The starting design is a nanobody directed at the transcriptional regulatory protein TcrA of Lactobacillus helveticus.

Target sequence: MTKPFSLKELLTRLRSKERRQDDFTPNEVSIGDVILNVSEQELVSHNSIRLNGQETQLMDYFILNEGKELSTEELLSHVWKNDEDANSDVVWIYVSYLRQKLQSIQSTITIDGIKGGNYQLVK

Starting nanobody: QVQLQESGGGLVQAGGSLRLSCAASGSTVSDYIMGWYRQAPGKQRELVAVIDGEMIIYADSVKGRFTISRDNAKNTVYLQMDSLRPEDTAVYYCNALGGYGSTKRYWGQGTQVTVSS

Computed backbone of the complex, before any changes:
């Protein structure tokens, strides 16, 4: 590495070769027929749709924990960790948003679970 | 900071209709996740409906009978309640949840809905 890279070139090379790590989140994560672009807050399948920041964080957490049943308490503590006023209603609201948006982009991915219970991303 | 005032509650026979209004002041309703909750005697307050931009969510117990809507010009959120049942009897509360950058909840005083059989 005797020659300098442009910042853009360096970032591109780092993103193309790095594995996902806890302290370094890749730009895209995927499951089944869905891609989540975390930095662009975009959910992509047969179509695409914008997410807000909280929807993005929630979907990212589901994808990172594929195959696990996630309790309402776990989602509150990890996705709403800085929000002491958040409760089971907020989790259910955002899960409902994601369910509608997954349907709108014609994904086969669903989220199982009832309000106040455990949720699971399903391929 | 938003202040909420519900109106439109009352006594109605089963099968009837009511329209609840939630007038907001101090802030614009479009900046919040707006919702209706209800609390029957001896029960916990439960979510009825939510409107957030184009996203609308209903509790299963009211889906197909209740319609939430918003009039930004009047800074007001509505709950149209059709095909009312005695189990819909409750105090109905308007709620504003301050987006994803804030989690503060603001509540109205509530309006009583009583459905007689």
């Amino acid at each position: 590495m005797t020659k300098p890279f442009s910042l853009k070139e360096l970032l591109t090379r780092l993103r193309s070769k790095e594995r996902r790590q806890d302290d370094f989140t890749p730009n895209e994560v995927s499951i089944g027929d869905v891609i989540l672009n975390v930095s662009e807050q975009e959910l992509v399948s047969h179509n695409s749709i914008r997410l807000n920041g909280q929807e993005t964080q929630l979907m990212d957490y589901f994808i990172l924990n594929e195959g696990k049943e996630l309790s309402t308490e776990e989602l509150l503590s990890h996705v709403w960790k800085n929000d002491e006023d958040a409760n089971s209603d907020v989790v259910w609201i955002y899960v409902s948003y994601l369910r509608q948006k997954l349907q709108s982009i014609q994904s086969t991915i669903t989220i199982d679970g009832i309000k106040g219970g455990n949720y699971q991303l399903v391929k | 900071q938003v202040q909420l005032q519900e109106s439109g509650g009352g006594l109605v026979q089963a099968g009837g209709s009511l329209r609840l209004s939630c007038a907001a002041s101090g802030s614009t309703v479009s900046d919040y996740i707006m919702g209706w909750y209800r609390q029957a005697p001896g029960k916990q307050r439960e979510l009825v409906a939510v409107i957030d931009g184009e996203m609308i969510i209903y509790a299963d117990s009211v889906k197909g009978r209740f319609t939430i809507s918003r009039d930004n010009a009047k800074n007001t959120v509505y709950l149209q309640m059709d095909s009312l049942r005695p189990e819909d009897t409750a105090v109905y509360y308007c709620n504003a949840l301050g987006g994803y950058g804030s989690t503060k909840r603001y509540w109205g005083q509530g309006t009583q809905v009583t459905v007689s059989s």

Residues are numbered sequentially along each chain, without an antibody numbering scheme. All structures and binding effects here are computed, not measured.

The nanobody sits against a target helix. Its CDR2 residue Ile57 lies across the target's Trp92, Ile93, Ser96 and Tyr97, with binder Val50 and framework Leu47 on the same hydrophobic patch and CDR1 Ile33 against target Tyr94. Binder Asp52 hydrogen-bonds to target Tyr97, binder Met55 rests on target Tyr97 and Gln100, and the backbone of binder Ile56 hydrogen-bonds to that glutamine. From CDR3, Thr103 hydrogen-bonds to Asp83 in a target loop.

Each mutant is built on, and compared with, the best design so far, called the template.

## Mutant 1

Met55Leu/Ile56Ser is predicted to bind far more weakly, and the template stays. The mutant has no reliable pose. Branched leucine may fit target Tyr97 and Gln100 less well than flexible methionine, while serine could loosen the backbone that bonds to Gln100. Either change could be responsible.

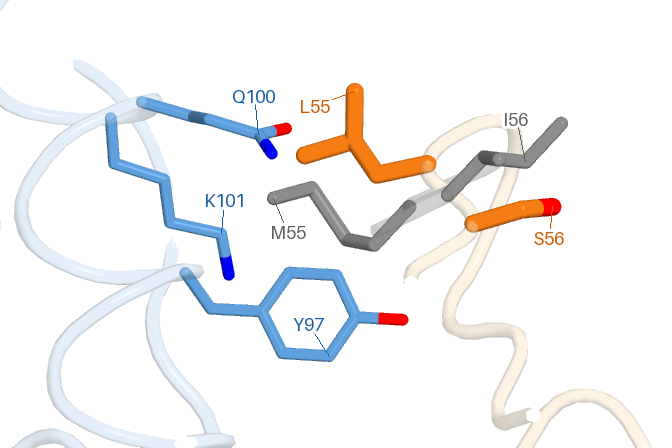
Met55Leu/Ile56Ser near target Tyr97, Gln100 and Lys101, with old side chains gray, new ones orange and target residues blue. Throughout, dashed lines are the polar contacts of just the one model drawn; some don't hold up in repeat predictions, and the text doesn't count them.

## Mutant 2

With Leu97Val/Tyr100Phe in CDR3, the modelled interface deteriorates sharply, and both changes are dropped. Binder Leu97 only grazes target Val90 in the template, and binder Tyr100 has no lasting partner on the target. These contacts do not explain why two conservative changes leave the nanobody without a dependable placement.

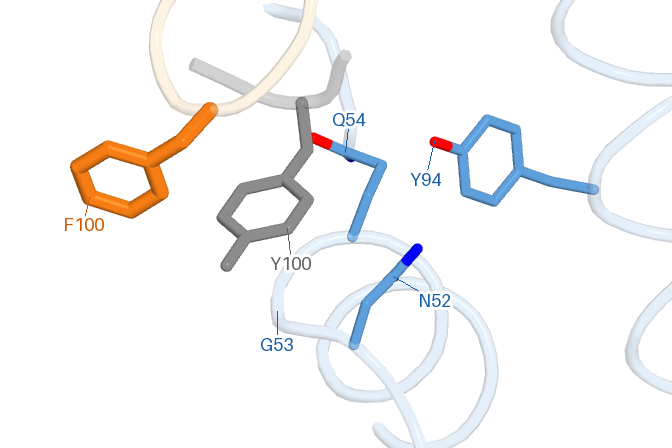
Tyr100Phe laid onto the template's pose, with target Asn52, Gly53, Gln54 and Tyr94.

## Mutant 3

Val29Ile/Ile57Val increases predicted affinity and becomes the template. Binder position 29, in CDR1, makes no consistent target contact before or after. Valine at binder position 57, one carbon smaller, keeps target Ser96 and Tyr97 but gives up packing on Trp92 and Ile93. The gain is not evident from the contacts, though a small branched side chain is clearly tolerated here.

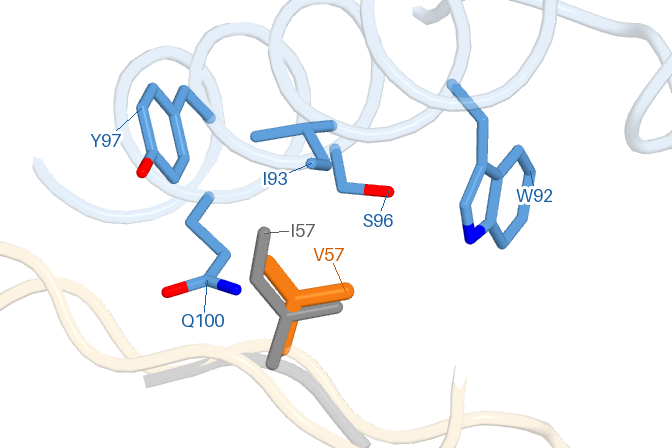
Ile57Val beside target Trp92, Ile93, Ser96, Tyr97 and Gln100.

## Mutant 4

Met55His/Ser102Tyr is predicted to destabilize the complex greatly and is discarded. No trustworthy arrangement emerges. Histidine puts a rigid, polar ring where methionine lay against target Tyr97 and Gln100, and tyrosine adds bulk where CDR3 serine just brushed target Asp83. The two effects cannot be separated.

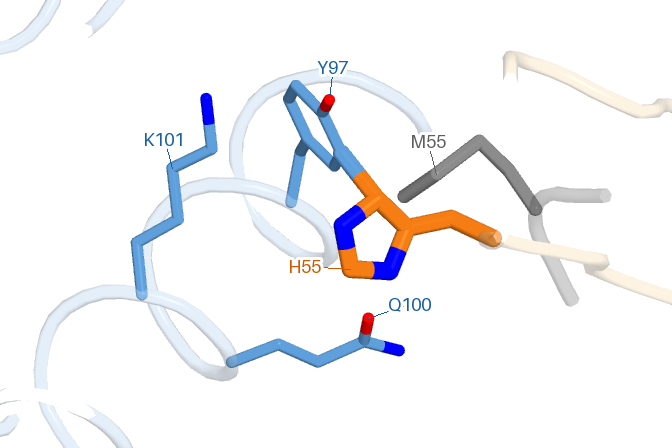
Met55His with target Tyr97, Gln100 and Lys101.

## Mutant 5

Predicted affinity decreases steeply for Met55Ser/Arg105Met, so the template is unchanged. The mutant's placement is uncertain, but both changes remove something useful. Serine is probably too short to cover target Tyr97 and Gln100, and methionine cannot donate the hydrogen bond that CDR3 Arg105 makes to target Asn87.

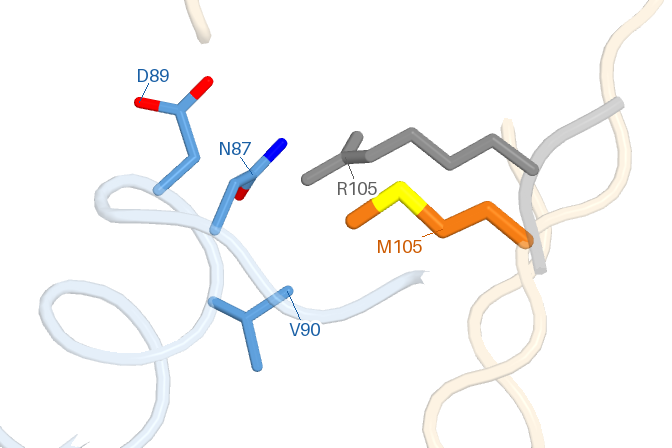
Arg105Met near target Asn87, Asp89 and Val90.

## Mutant 6

Val57Gly/Ser102Gly makes the modelled interface much worse and is not kept. Glycine removes the side chain packed against target Ser96 and Tyr97, as well as the one lightly touching target Asp83. Lost packing and a more flexible backbone could both account for the lack of a convincing pose.

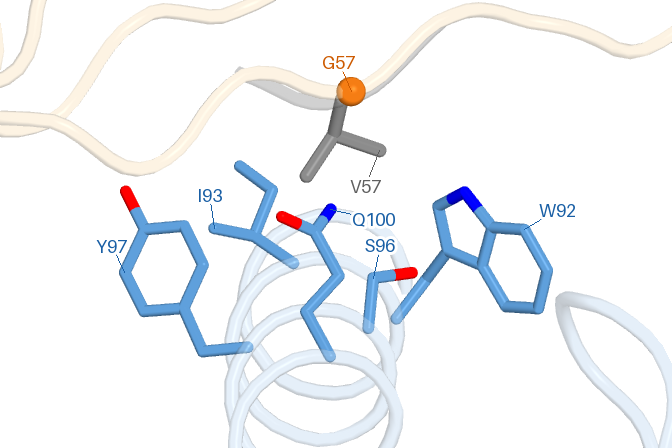
Val57Gly laid onto the template's pose, facing target Trp92, Ile93, Ser96, Tyr97 and Gln100.

## Mutant 7

The Val50Phe/Ser102Asp mutant is predicted to bind much more weakly and is set aside. Its docking is unresolved. Binder Val50 already meets target Ile93, so a phenyl ring may crowd the helix. Aspartate at binder position 102 would also bring negative charge toward target Asp83.

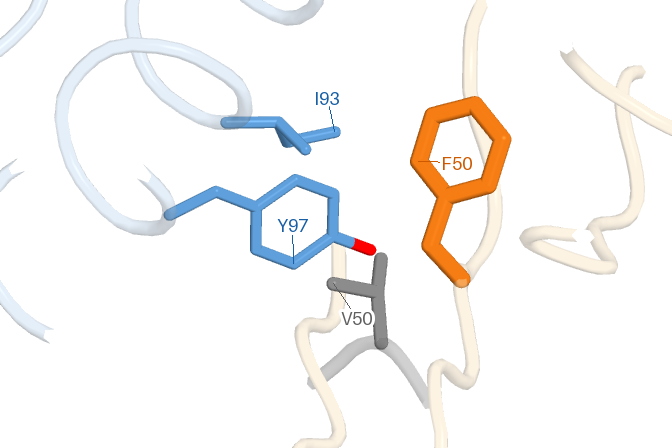
Val50Phe next to target Ile93 and Tyr97.

## Mutant 8

Ile56Pro/Lys104Arg decreases predicted affinity, and the template stands. Proline, which has no amide hydrogen and restricts the backbone, loses the hydrogen bond to target Gln100 and only skims that residue and Tyr97. Binder Asp52 trades its hydrogen bond to target Tyr97 for one involving the backbone, and binder Met55 gains a similar bond. In CDR3, arginine loses lysine's faint contact with target Asp85. A shift in CDR2 is a plausible cause, though it is not isolated.

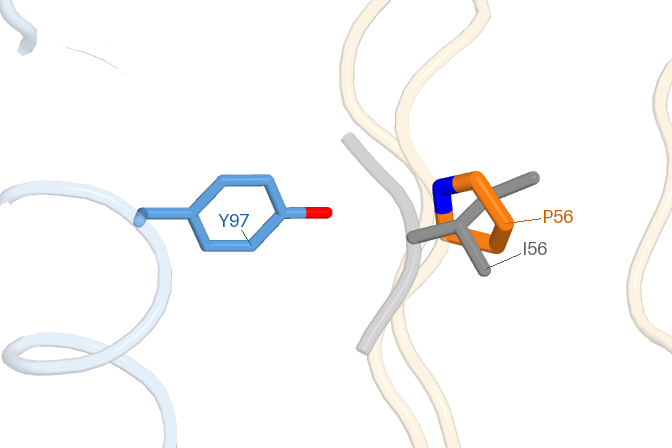
Ile56Pro with target Tyr97.

## Mutant 9

Asp52Arg/Arg105Gln is predicted to destabilize the complex and is not adopted. Binder Arg52 gains a salt bridge to target Glu55 and still packs on target Tyr97, but its hydrogen bond there now involves the backbone, and its charge lies near target Lys101. Binder Gln105 loses the bond to target Asn87, touching it only lightly along with Asp85 and Val90.

Binder Ile33 gains packing on target Ile93, and binder Met55 a backbone bond to target Tyr97. Repulsion and the lost bonds may outweigh these additions: a new salt bridge has to be judged with its surroundings.

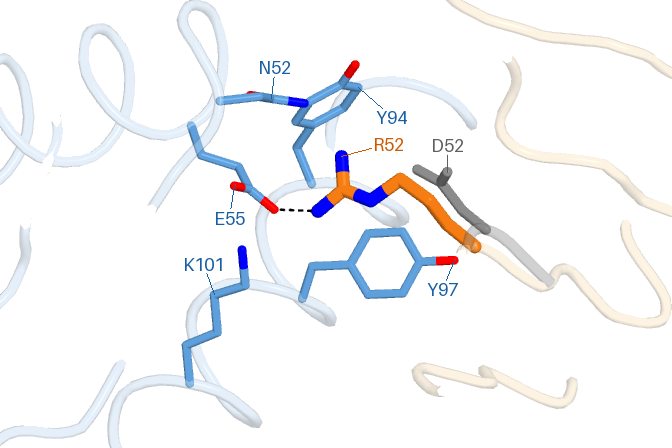
Asp52Arg among target Asn52, Glu55, Tyr94, Tyr97 and Lys101.

## Mutant 10

The modelled interface deteriorates severely with Ile33Tyr/Val50Ile, and neither change is retained. In this template, binder Ile33 lightly touches target Ile93, Tyr94 and Tyr97, while binder Val50 packs on Ile93. Enlarging both may overfill the space against the helix, although there is no reliable pose to confirm it.

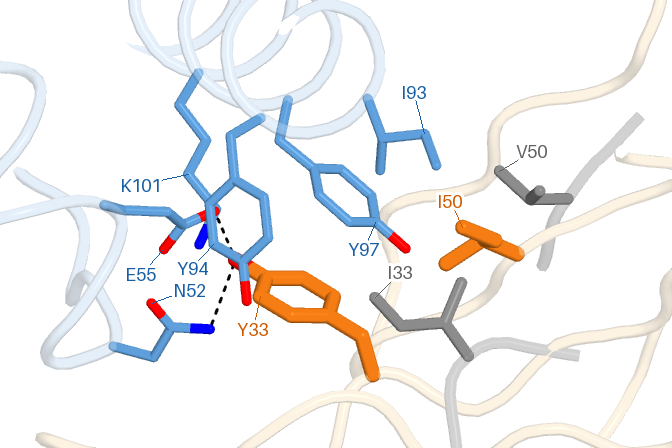
Ile33Tyr/Val50Ile with target Asn52, Glu55, Ile93, Tyr94, Tyr97 and Lys101.

## Mutant 11

Ile33Met/Val57Tyr brings a large decrease in predicted affinity, leaving the template in place. The nanobody finds no well-defined position. Methionine lengthens a side chain at the edge of the target's aromatic rings, and tyrosine puts a large ring where valine fitted against target Ser96 and Tyr97. Crowding is a reasonable guess.

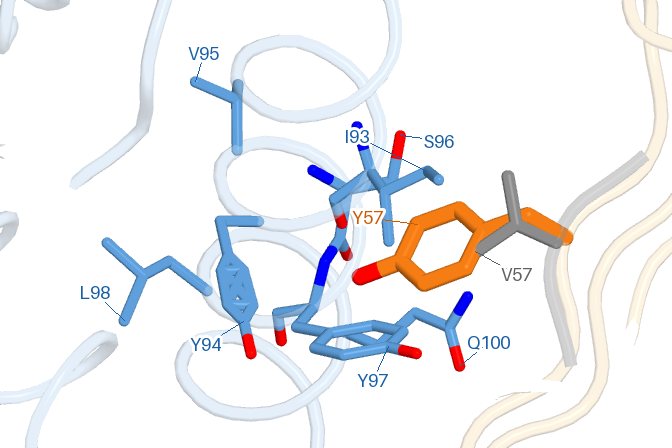
Val57Tyr laid onto the template's pose, with the target helix from Ile93 to Leu98, and Gln100.

## Mutant 12

Asp52Tyr/Ser102Gly is predicted to weaken binding greatly and is dropped. Tyrosine replaces the compact carboxylate bonded to target Tyr97 with a bulky neutral ring, and glycine again removes the serine near target Asp83. With no credible pose, the loss cannot be assigned to either.

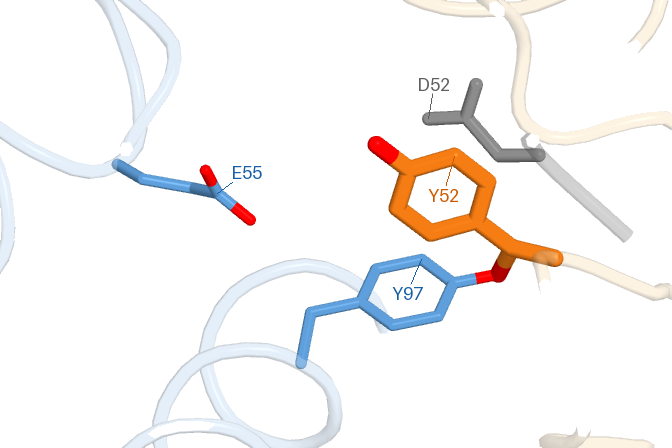
Asp52Tyr beside target Glu55 and Tyr97.

## Mutant 13

Val57Ile/Arg105Gln is predicted to bind more tightly and becomes the template, retaining Val29Ile. Binder Ile57 regains target Trp92 and Ile93 while keeping Ser96 and Tyr97. Binder Gln105 hydrogen-bonds to target Asn87 as arginine did, so that bond needs no positive charge.

The broader packing may help, but mutant 3 improved with the opposite swap at position 57, so isoleucine cannot simply take the credit. Glutamine's presence here also points toward Asp52Arg as the liability in mutant 9.

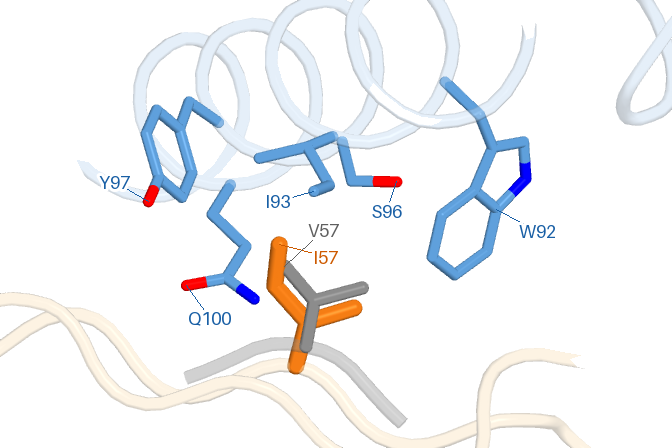
Val57Ile against target Trp92, Ile93, Ser96, Tyr97 and Gln100.

## Mutant 14

For Ile33Asp/Ile57Lys, the modelled interface deteriorates drastically, and the template remains. Binder Ile33 had packed on target Tyr94, and binder Ile57 on Trp92, Ile93, Ser96 and Tyr97. Burying charges against this largely hydrophobic surface would cost them their hydration, which may be why no dependable pose appears.

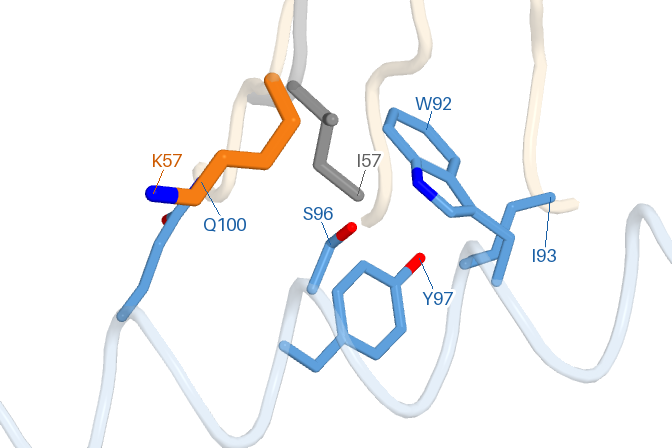
Ile57Lys laid onto the template's pose, with target Trp92, Ile93, Ser96, Tyr97 and Gln100.

## Mutant 15

Gly99Lys, in CDR3, is predicted to stabilize the complex and is carried into the template. Glycine had no regular target contact, and lysine only brushes target Tyr94. Further along the loop, binder Thr103 gains a backbone hydrogen bond to target Asp83 and loses packing on Ala86. This lone change owns the improvement, which may be indirect: replacing glycine could steady CDR3 against the target loop.

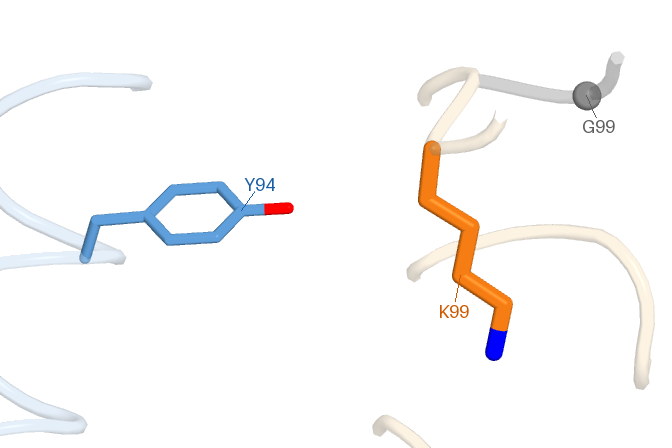
Gly99Lys near target Tyr94, with the previous binder laid onto the new pose.

## Mutant 16

Asp52Asn/Ile56Thr lowers predicted affinity by a wide margin and is not kept. Binder Thr56 preserves the backbone bond to target Gln100. Binder Asn52 still packs on target Tyr97, but its hydrogen bond now involves the backbone, and binder Met55 gains such a bond too. Binder Ile33 picks up target Ile93, while binder Thr103 loses its bond to the backbone of target Ala86 and its packing on Val90. The disturbance thus extends from CDR2 to CDR3.

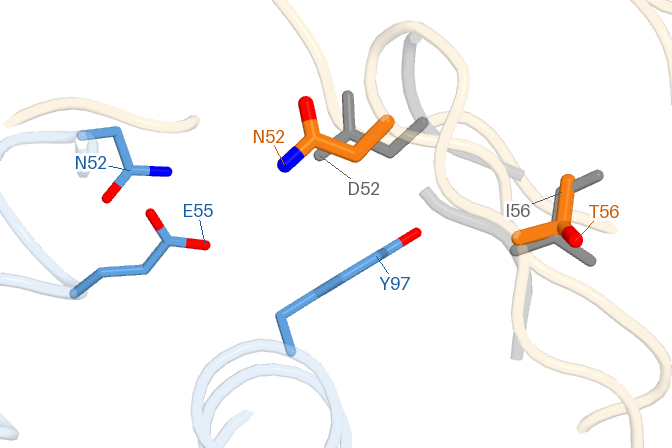
Asp52Asn/Ile56Thr with target Asn52, Glu55 and Tyr97.

## Mutant 17

Ile56Thr alone leaves predicted affinity essentially unchanged, so the template keeps isoleucine. The bond to target Gln100 persists, as suits a contact made through the backbone. This implicates Asp52Asn in mutant 16. Asparagine is nearly the same size as aspartate, so the carboxylate's charge or hydrogen-bonding pattern probably matters.

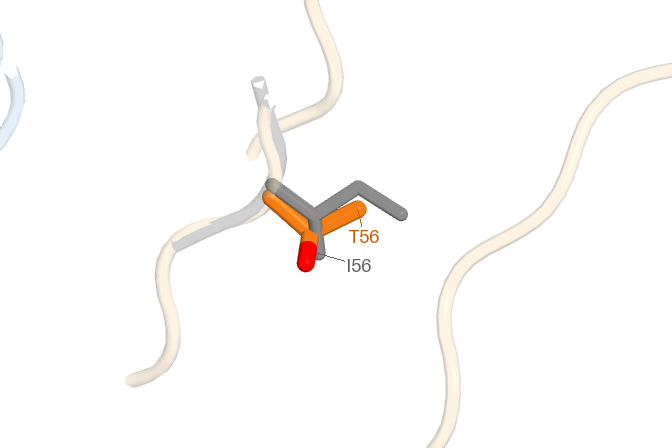
Ile56Thr, with no target residue close enough to be drawn.

## Mutant 18

Ile57Tyr is predicted to destabilize the complex severely and is discarded. Isoleucine's fit across target Trp92, Ile93, Ser96 and Tyr97 gives way to an uncertain pose. Here the loss belongs to one change, supporting the inference from mutant 11 that this site lacks room for tyrosine's ring.

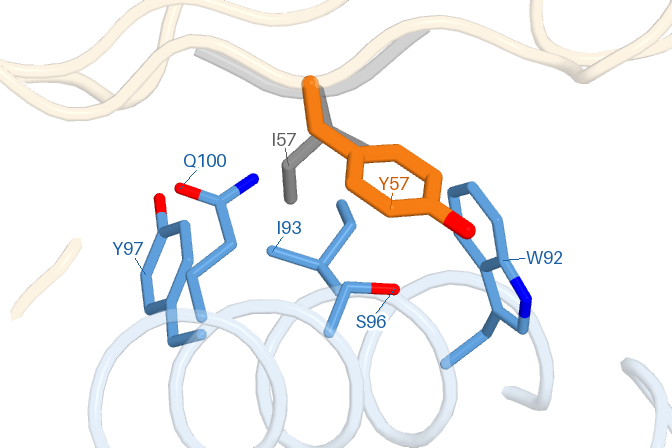
Ile57Tyr laid onto the template's pose, beside target Trp92, Ile93, Ser96, Tyr97 and Gln100.

## The final design

The best design is mutant 15, which differs from the start by Val29Ile/Gly99Lys/Arg105Gln. It has a confidently modelled interface and is predicted to bind far more tightly than the start.

Final nanobody: QVQLQESGGGLVQAGGSLRLSCAASGSTISDYIMGWYRQAPGKQRELVAVIDGEMIIYADSVKGRFTISRDNAKNTVYLQMDSLRPEDTAVYYCNALGKYGSTKQYWGQGTQVTVSS

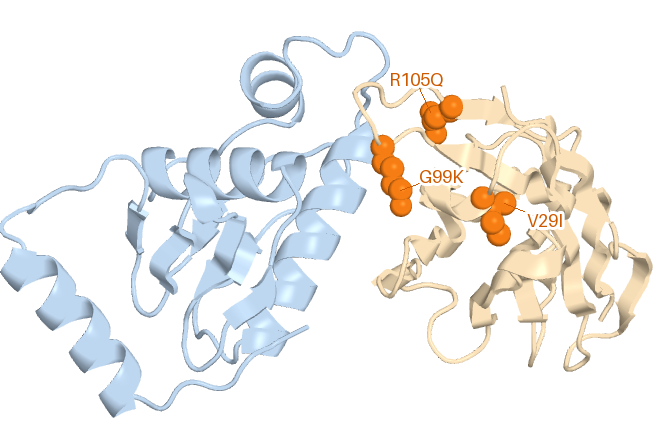
The final complex, with the target pale blue, the binder pale orange and side chains that differ from the start as orange spheres.

## What the target wants

The predictions favor compact hydrophobic side chains against the target helix. Binder position 57 takes isoleucine or valine, supported by Leu47 and Val50 on the patch around target Trp92 and Ile93, and by Ile33 on target Tyr94 and Tyr97. Tyrosine at 57 is disfavored on its own. Glycine or lysine there, and replacements at 33 and 50, fare poorly too, though only tested in pairs.

In CDR2, the predictions favor Asp52 bonded to target Tyr97, with even asparagine a poor substitute. Met55, lying along target Tyr97, Gln100 and Lys101, is best left in place, since every pair replacing it loses its pose. Binder position 56 accepts isoleucine or threonine, which keep the backbone bond to target Gln100 that is lost with proline.

In CDR3, the favored design uses small hydroxyl side chains on the target's acidic loop: Ser102 bonds to target Asp85, while Thr103 bonds to target Asp83 and the Ala86 backbone and packs on Val90. Lysine is preferred to glycine at binder position 99, and glutamine is accommodated at 105. Overall, the predictions favor preserving the close fit on the helix, avoiding extra bulk or buried charge there, and seeking gains at its edges.